# Substitutions in a nanobody against a UPF0158 family protein

The target was a UPF0158 family protein from an unclassified Psychrosphaera.

Target sequence: MIIDLDEIINAVEFVSASHVFDNEAYINRKSGDIIYIGDLIDEPAPSDLNEAGKYLQIPTKRALDLGKRLALDFTALNMPDKSGYILSVFSRSGAYERFKTLLDNRGQTENWYAYENNKIKVAVIDWCKANSINYT

Starting nanobody, numbered sequentially along the chain: QVQLQESGGGLVQPGGSLRLSCAASGSTISLYQTGWYRQDPGKGRELVALIFSGGLTMYAGSVKGRFTISRDNAKNTVYLEMSSLKPEDTAVYYCNAISQEDPDDQVSFWGQGTQVTVSS

Predicted structure:
Amino acid sequence: MIIDLDEIINAVEFVSASHVFDNEAYINRKSGDIIYIGDLIDEPAPSDLNEAGKYLQIPTKRALDLGKRLALDFTALNMPDKSGYILSVFSRSGAYERFKTLLDNRGQTENWYAYENNKIKVAVIDWCKANSINYT
Amino acid sequence: QVQLQESGGGLVQPGGSLRLSCAASGSTISLYQTGWYRQDPGKGRELVALIFSGGLTMYAGSVKGRFTISRDNAKNTVYLEMSSLKPEDTAVYYCNAISQEDPDDQVSFWGQGTQVTVSS
Repeated sequence: MIIDLDEIINAVEFVSASHVFDNEAYINRKSGDIIYIGDLIDEPAPSDLNEAGKYLQIPTKRALDLGKRLALDFTALNMPDKSGYILSVFSRSGAYERFKTLLDNRGQTENWYAYENNKIKVAVIDWCKANSINYT
Repeated sequence: QVQLQESGGGLVQPGGSLRLSCAASGSTISLYQTGWYRQDPGKGRELVALIFSGGLTMYAGSVKGRFTISRDNAKNTVYLEMSSLKPEDTAVYYCNAISQEDPDDQVSFWGQGTQVTVSS
């Protein structure tokens, strides 16, 4: 069973959405199909979802450590004069919006988009290896 | 801070088509989860369609097969292509952008809305 890596990355994006949607996703280990569950998904959850060993739950970006650490690392690499400031960005709510404002003011938004996408890809590949998931 | 401006609403006959546009400024729209919501008078906003930062799309059951959400990153714009319109689709349509990186710390932005009226 071999799964398109981009499909897994899309599933990570889906499960990382707002808690309001109650989004979950699973890989059927036998078929390689990705099962989406949430308020916008018309299909009911499979009746065998809790069957041991059959499904692998898709992790969130948070579970893959793709949050604050990435923003801190990116800032240290690309805007080192803002390394102190970035700590204040994450000191209260609305942190990612303030980070996006910083990116825009420094012309770094496209660099951040490329950086984040690459780090997501690497994390998903590592997760696949750790869970014996073959991908293309 | 992202700012959203909807356009493309109007009066259309049942079975007709419209394309709504949500032009973003002040930030890059592809960094957000973006969606279209609609609202009847006296009711809350109902989700219509979503497009995630990575490009995955999702739709409410009532519009599946009739509406298509898309994003043009070069124009910093999200679209809702509506076809086979029904009187039930009459509403104010709002564009929404959400910073979704932390589900416990989300910031949401709304446009001003554009009216869609489906009537003979």

All structures and binding outcomes here came from prediction, and none was measured.

## Variant 1: G54Y/D102Q

G54Y/D102Q was predicted to bind far more weakly than the start, which remained the working design. In the binder's CDR2, G54 had grazed target N10 and E13, while D102 in CDR3 had formed a salt bridge with target R62 and rested on Y96. The variant could not be placed reliably. Tyrosine may have crowded a tight spot, or neutral glutamine may have cost a useful charge pair.

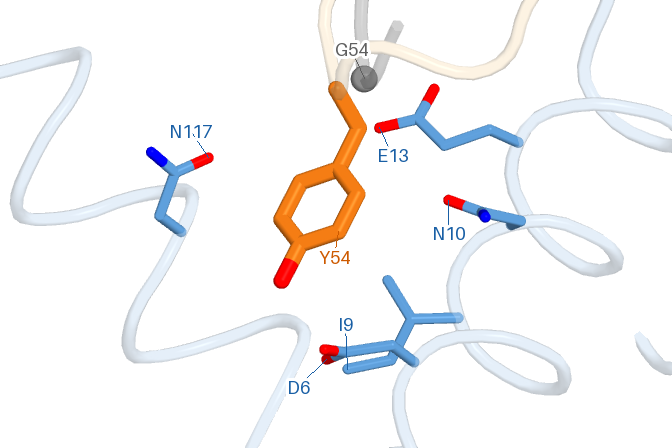
G54Y near target N10 and E13, with the old side chain gray, the new one orange and target residues blue. These views use one predicted model apiece and draw its polar contacts as dashes; the description keeps to bonds found in a majority of the models.

## Variant 2: L56I/D104S

With L56I/D104S, predicted affinity fell sharply, and the pair was dropped. Binder L56 in CDR2 had lain against target N10 and F14, and binder D104 in CDR3 had paired with target R62. No dependable complex emerged, leaving both the altered shape and the lost charge as possible causes.

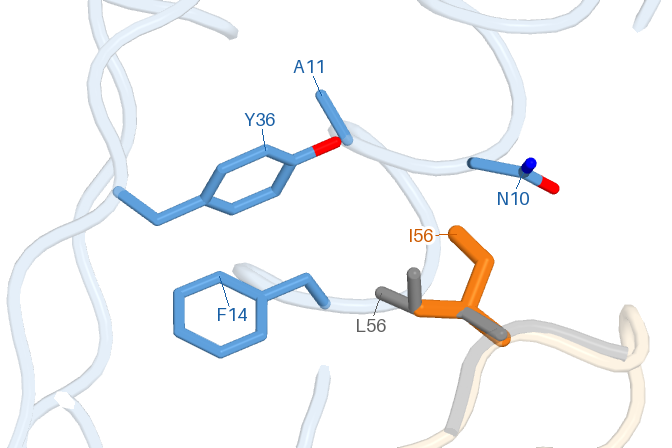
L56I laid onto the earlier design's pose, near target N10, F14 and Y36.

## Variant 3: S30Y

S30Y was a far better predicted binder and became the working design. The CDR1 serine had touched target Y113, whereas tyrosine reached T109 as well. Elsewhere, the backbone of binder S53 gained a hydrogen bond to target E13, and binder M58 left target I41. The ring probably helped by covering helical surface beyond the reach of serine.

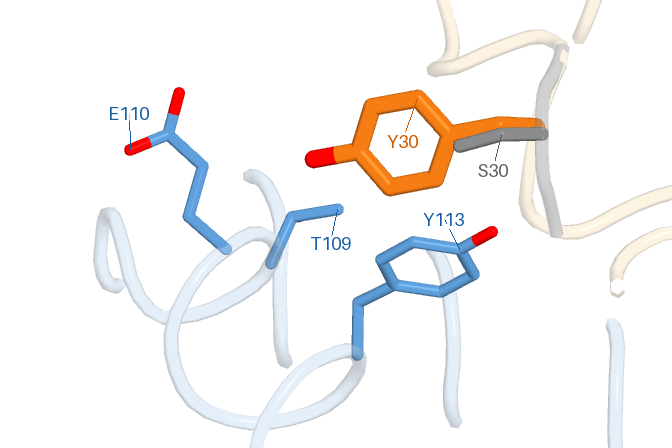
S30Y beside target T109, E110 and Y113.

## Variant 4: G26R/F52Y

Predicted affinity rose with G26R/F52Y, and both substitutions were carried forward. Binder Y52 in CDR2 kept phenylalanine's contacts with target E13 and A17 and added F14. In CDR1, G26 had brushed target D104, but arginine found no consistent partner. The contacts suggested better ring packing at position 52, although neither substitution was tested alone.

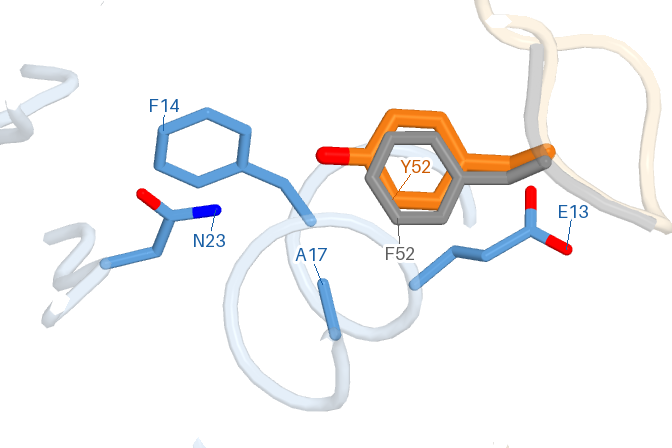
F52Y among target E13, F14, A17 and N23.

## Variant 5: Y52H/Q100N

Y52H/Q100N was a much poorer predicted binder and was set aside. Binder H52 touched target N10 and E13, giving up F14 and A17. In CDR3, where Q100 had made only glancing contact, asparagine hydrogen-bonded to target E13 and K61. However, the nanobody shifted, and its L47 and L50 left target F21. The new polar bonds apparently did not repay the lost hydrophobic packing.

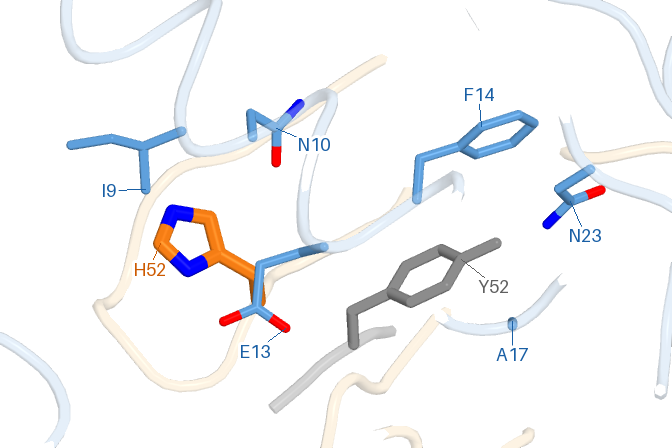
Y52H with target N10, E13, F14 and A17.

## Variant 6: T28V/L56I

Predicted affinity was far lower for T28V/L56I, so neither substitution was kept. Binder T28 in CDR1 had rested on target T109, which valine only skimmed. Binder I56 kept target N10 but exchanged F14 for Y36, and binder K64 and S99 lost hydrogen bonds to target L40 and K100, respectively. Isoleucine branches closer to the backbone than leucine and may have fitted F14 poorly, but both variants containing it carried another change.

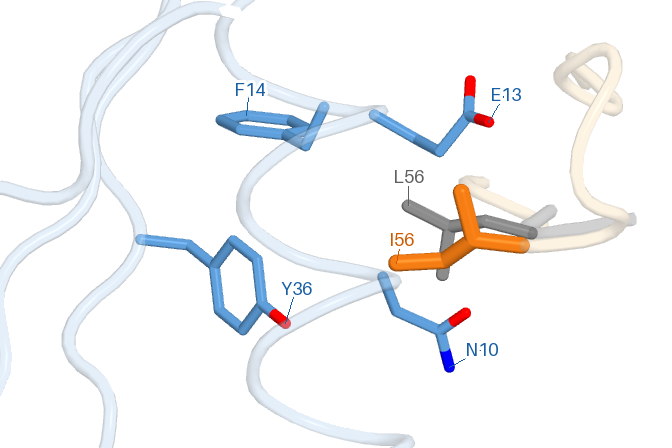
L56I beside target N10, F14 and Y36.

## Variant 7: Y52W/L56Y

Y52W/L56Y left predicted affinity essentially unchanged, and the working design stood. Both binder positions kept their packing partners, and W52 added a hydrogen bond to the backbone of target E13. In the framework, L47 left target F21, and K64 lost its bonds to target L40 and D42. Larger rings seemed to fit here, with local gains perhaps offset by those losses.

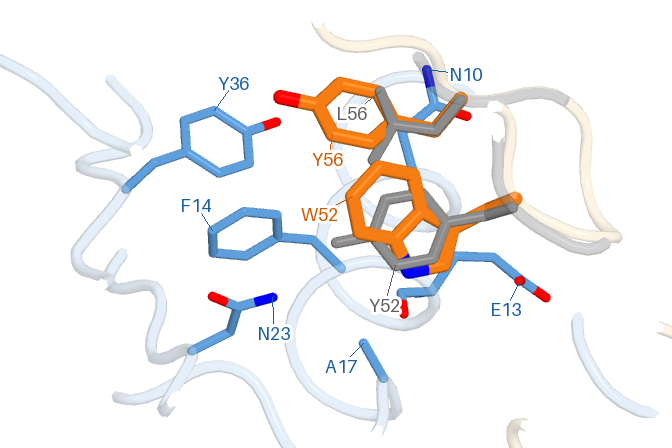
Y52W/L56Y near target N10, E13, F14 and A17.

## Variant 8: Q33F/Q106W

Q33F/Q106W was predicted to bind much more weakly and was discarded. Both binder glutamines had scarcely met the target. F33 in CDR1 now lay against target A17 and F21, and W106 in CDR3 against target H19. Yet binder E101 lost its salt bridge to target K100, and binder D102 left target Y96. The bulky rings may have made their contacts at the expense of the rest of CDR3.

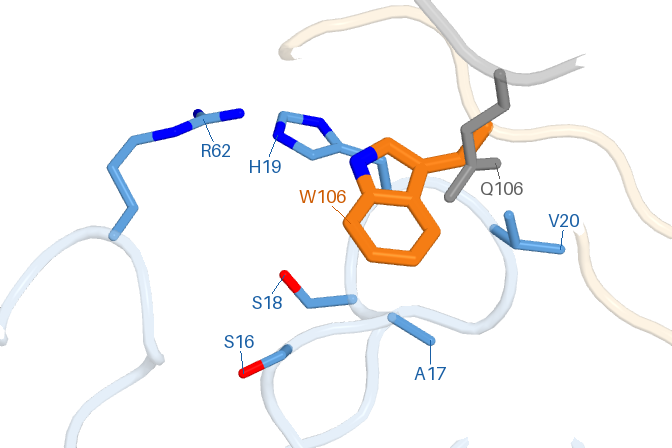
Q106W near target S18, H19, V20 and R62.

## Variant 9: L56D

L56D alone made predicted affinity fall steeply, so leucine stayed. The variant had no trustworthy placement on the target. Aspartate probably suited the site poorly because it put a negative charge beside hydrophobic target F14 and near acidic E13.

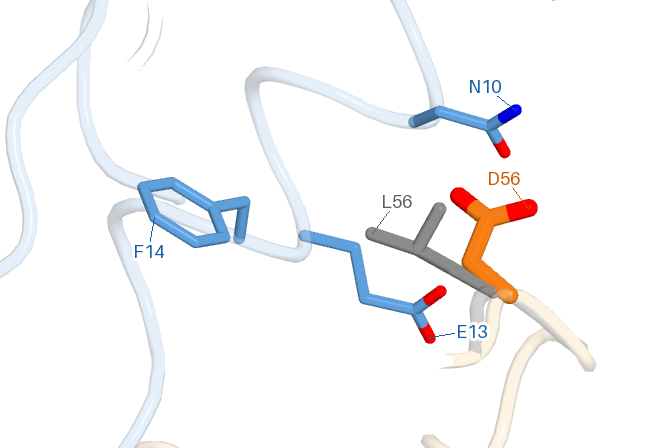
L56D laid onto the earlier design's pose, beside target N10, E13 and F14.

## Variant 10: Y30W/Y32E

Y30W/Y32E gave a far poorer predicted binder and was not retained. Binder W30 lay on target K100 and T101 instead of T109 and Y113. Binder Y32 in CDR1 had hydrogen-bonded to target E97 and leaned on E97 and K100, whereas glutamate formed a salt bridge with K100. The nanobody moved, and its T28 and L31 lost their holds on target T109 and K100, respectively. The new charge pair seemed insufficient to compensate for a displaced CDR1.

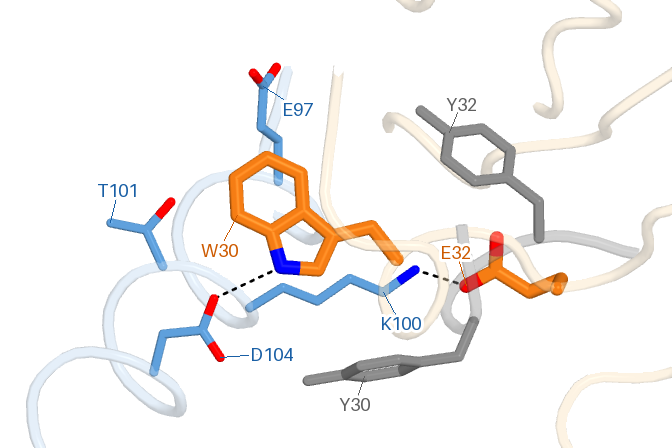
Y30W/Y32E near target E97, K100 and T101, with the old binder laid onto the new pose.

## Variant 11: Y30S/Y52F

After the double reversion Y30S/Y52F, predicted affinity was much lower, and both tyrosines stayed. Binder S30 no longer reached target T109, and binder F52 lost target F14. This agreed with the earlier benefit of S30Y alone, but did not establish how much position 52 contributed.

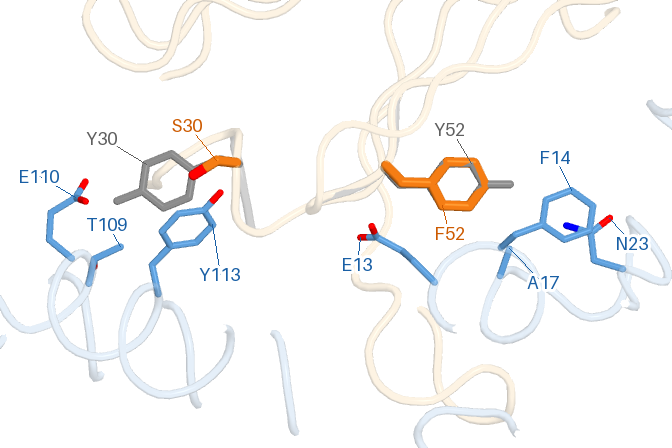
Y30S/Y52F with target E13, F14, A17, T109 and Y113.

## Variant 12: Y32N

The nanobody carrying Y32N was predicted to bind far more weakly and was set aside. Its position on the target was uncertain. Asparagine can form hydrogen bonds, but was probably too short to replace both tyrosine's bond to target E97 and its packing against K100.

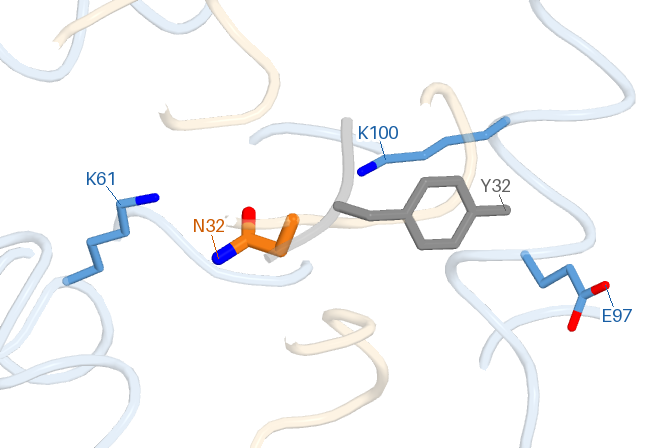
Y32N near target K61, E97 and K100.

## Variant 13: Y32R/F109Y

Predicted affinity fell greatly with Y32R/F109Y, and the working design was unchanged. Binder Y32 and the CDR3 residue F109 had both rested on target E97, and no reliable arrangement was found for their replacements. Arginine might have been repelled by target K61 and K100, though an effect of the added hydroxyl at binder position 109 could not be excluded.

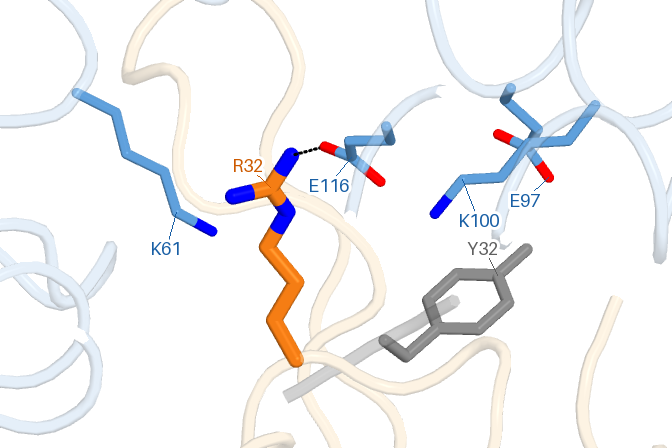
Y32R among target K61, E97, K100 and E116.

## Variant 14: T28P

T28P was a poorer predicted binder, so threonine was retained. Proline still touched target T109, but binder Y30 lost that contact, and binder S53 and K64 lost hydrogen bonds to target Y113 and L40, respectively. Proline's restricted backbone may have altered how CDR1 presented its other side chains.

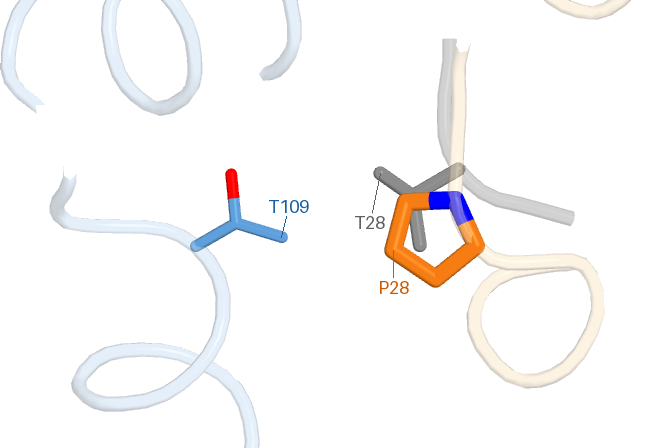
T28P beside target T109.

## Variant 15: Q33L/Q106V

Q33L/Q106V was predicted to bind more tightly and became the working design. Where the glutamines had made little contact, binder L33 settled against target F21 and binder V106 against target H19. Binder R26 and S27 also engaged target D104, although binder L31, K64 and S99 lost hydrogen bonds. Unlike Q33F/Q106W, this pair preserved the CDR3 contacts of E101 and D102, suggesting that moderate nonpolar side chains fitted better than large rings. Their separate contributions remained unknown.

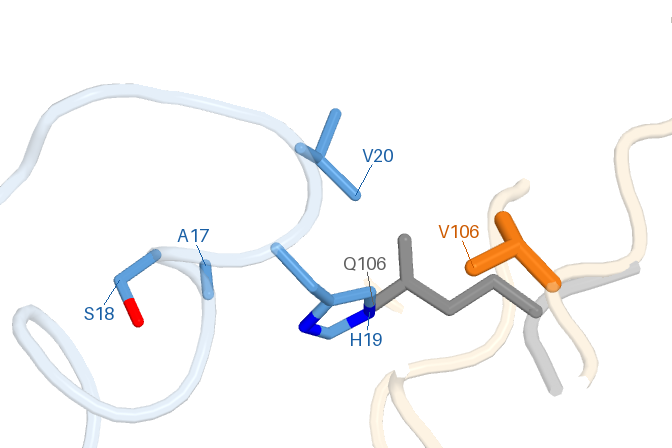
Q106V beside target A17, S18, H19 and V20.

## The final design: G26R/S30Y/Q33L/F52Y/Q106V

Variant 15 was the best design overall, with a predicted affinity far higher than that of the start and a confidently modelled interface.

Final sequence: QVQLQESGGGLVQPGGSLRLSCAASRSTIYLYLTGWYRQDPGKGRELVALIYSGGLTMYAGSVKGRFTISRDNAKNTVYLEMSSLKPEDTAVYYCNAISQEDPDDVVSFWGQGTQVTVSS

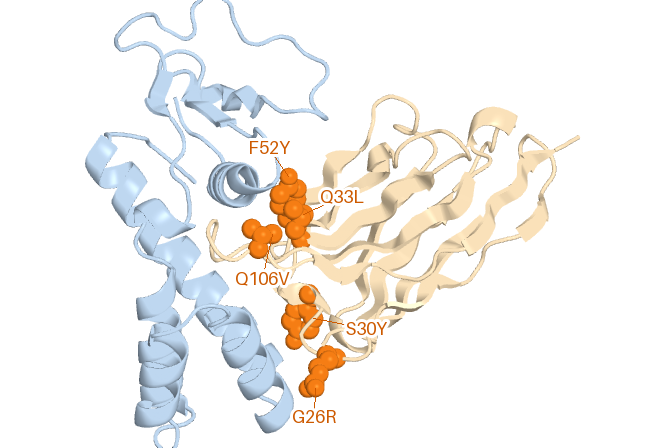
The whole final complex, with the target pale blue, the binder pale orange and side chains that differ from the start as orange spheres.

## What the predictions favored against this target

In CDR1, the predictions favored tyrosine at position 30 against target T109 and Y113, the only gain traced to a single substitution. They also favored keeping binder Y32 against target E97 and K100, and binder T28 beside target T109. Binder L31 packed into the same region, and binder R26 ultimately formed a salt bridge with target D104.

CDR2 did best with a large aromatic residue at position 52 and leucine at 56, covering the target helix around N10, E13 and F14. Tryptophan and tyrosine together were tolerated at those positions. Moderate aliphatic side chains at binder 33 and 106 suited target F21 and H19. The acidic CDR3 residues E101 and D102 complemented target K100 and R62, though neither was tested alone.

The predictions disfavored aspartate at binder position 56, proline at 28 and every tested replacement of Y32. Evidence from paired substitutions also argued against bulky rings at 54 or at 33 and 106, histidine at 52, isoleucine at 56 and removal of CDR3's negative charges. New hydrogen bonds and salt bridges did not rescue predicted affinity when the nanobody shifted and gave up established packing.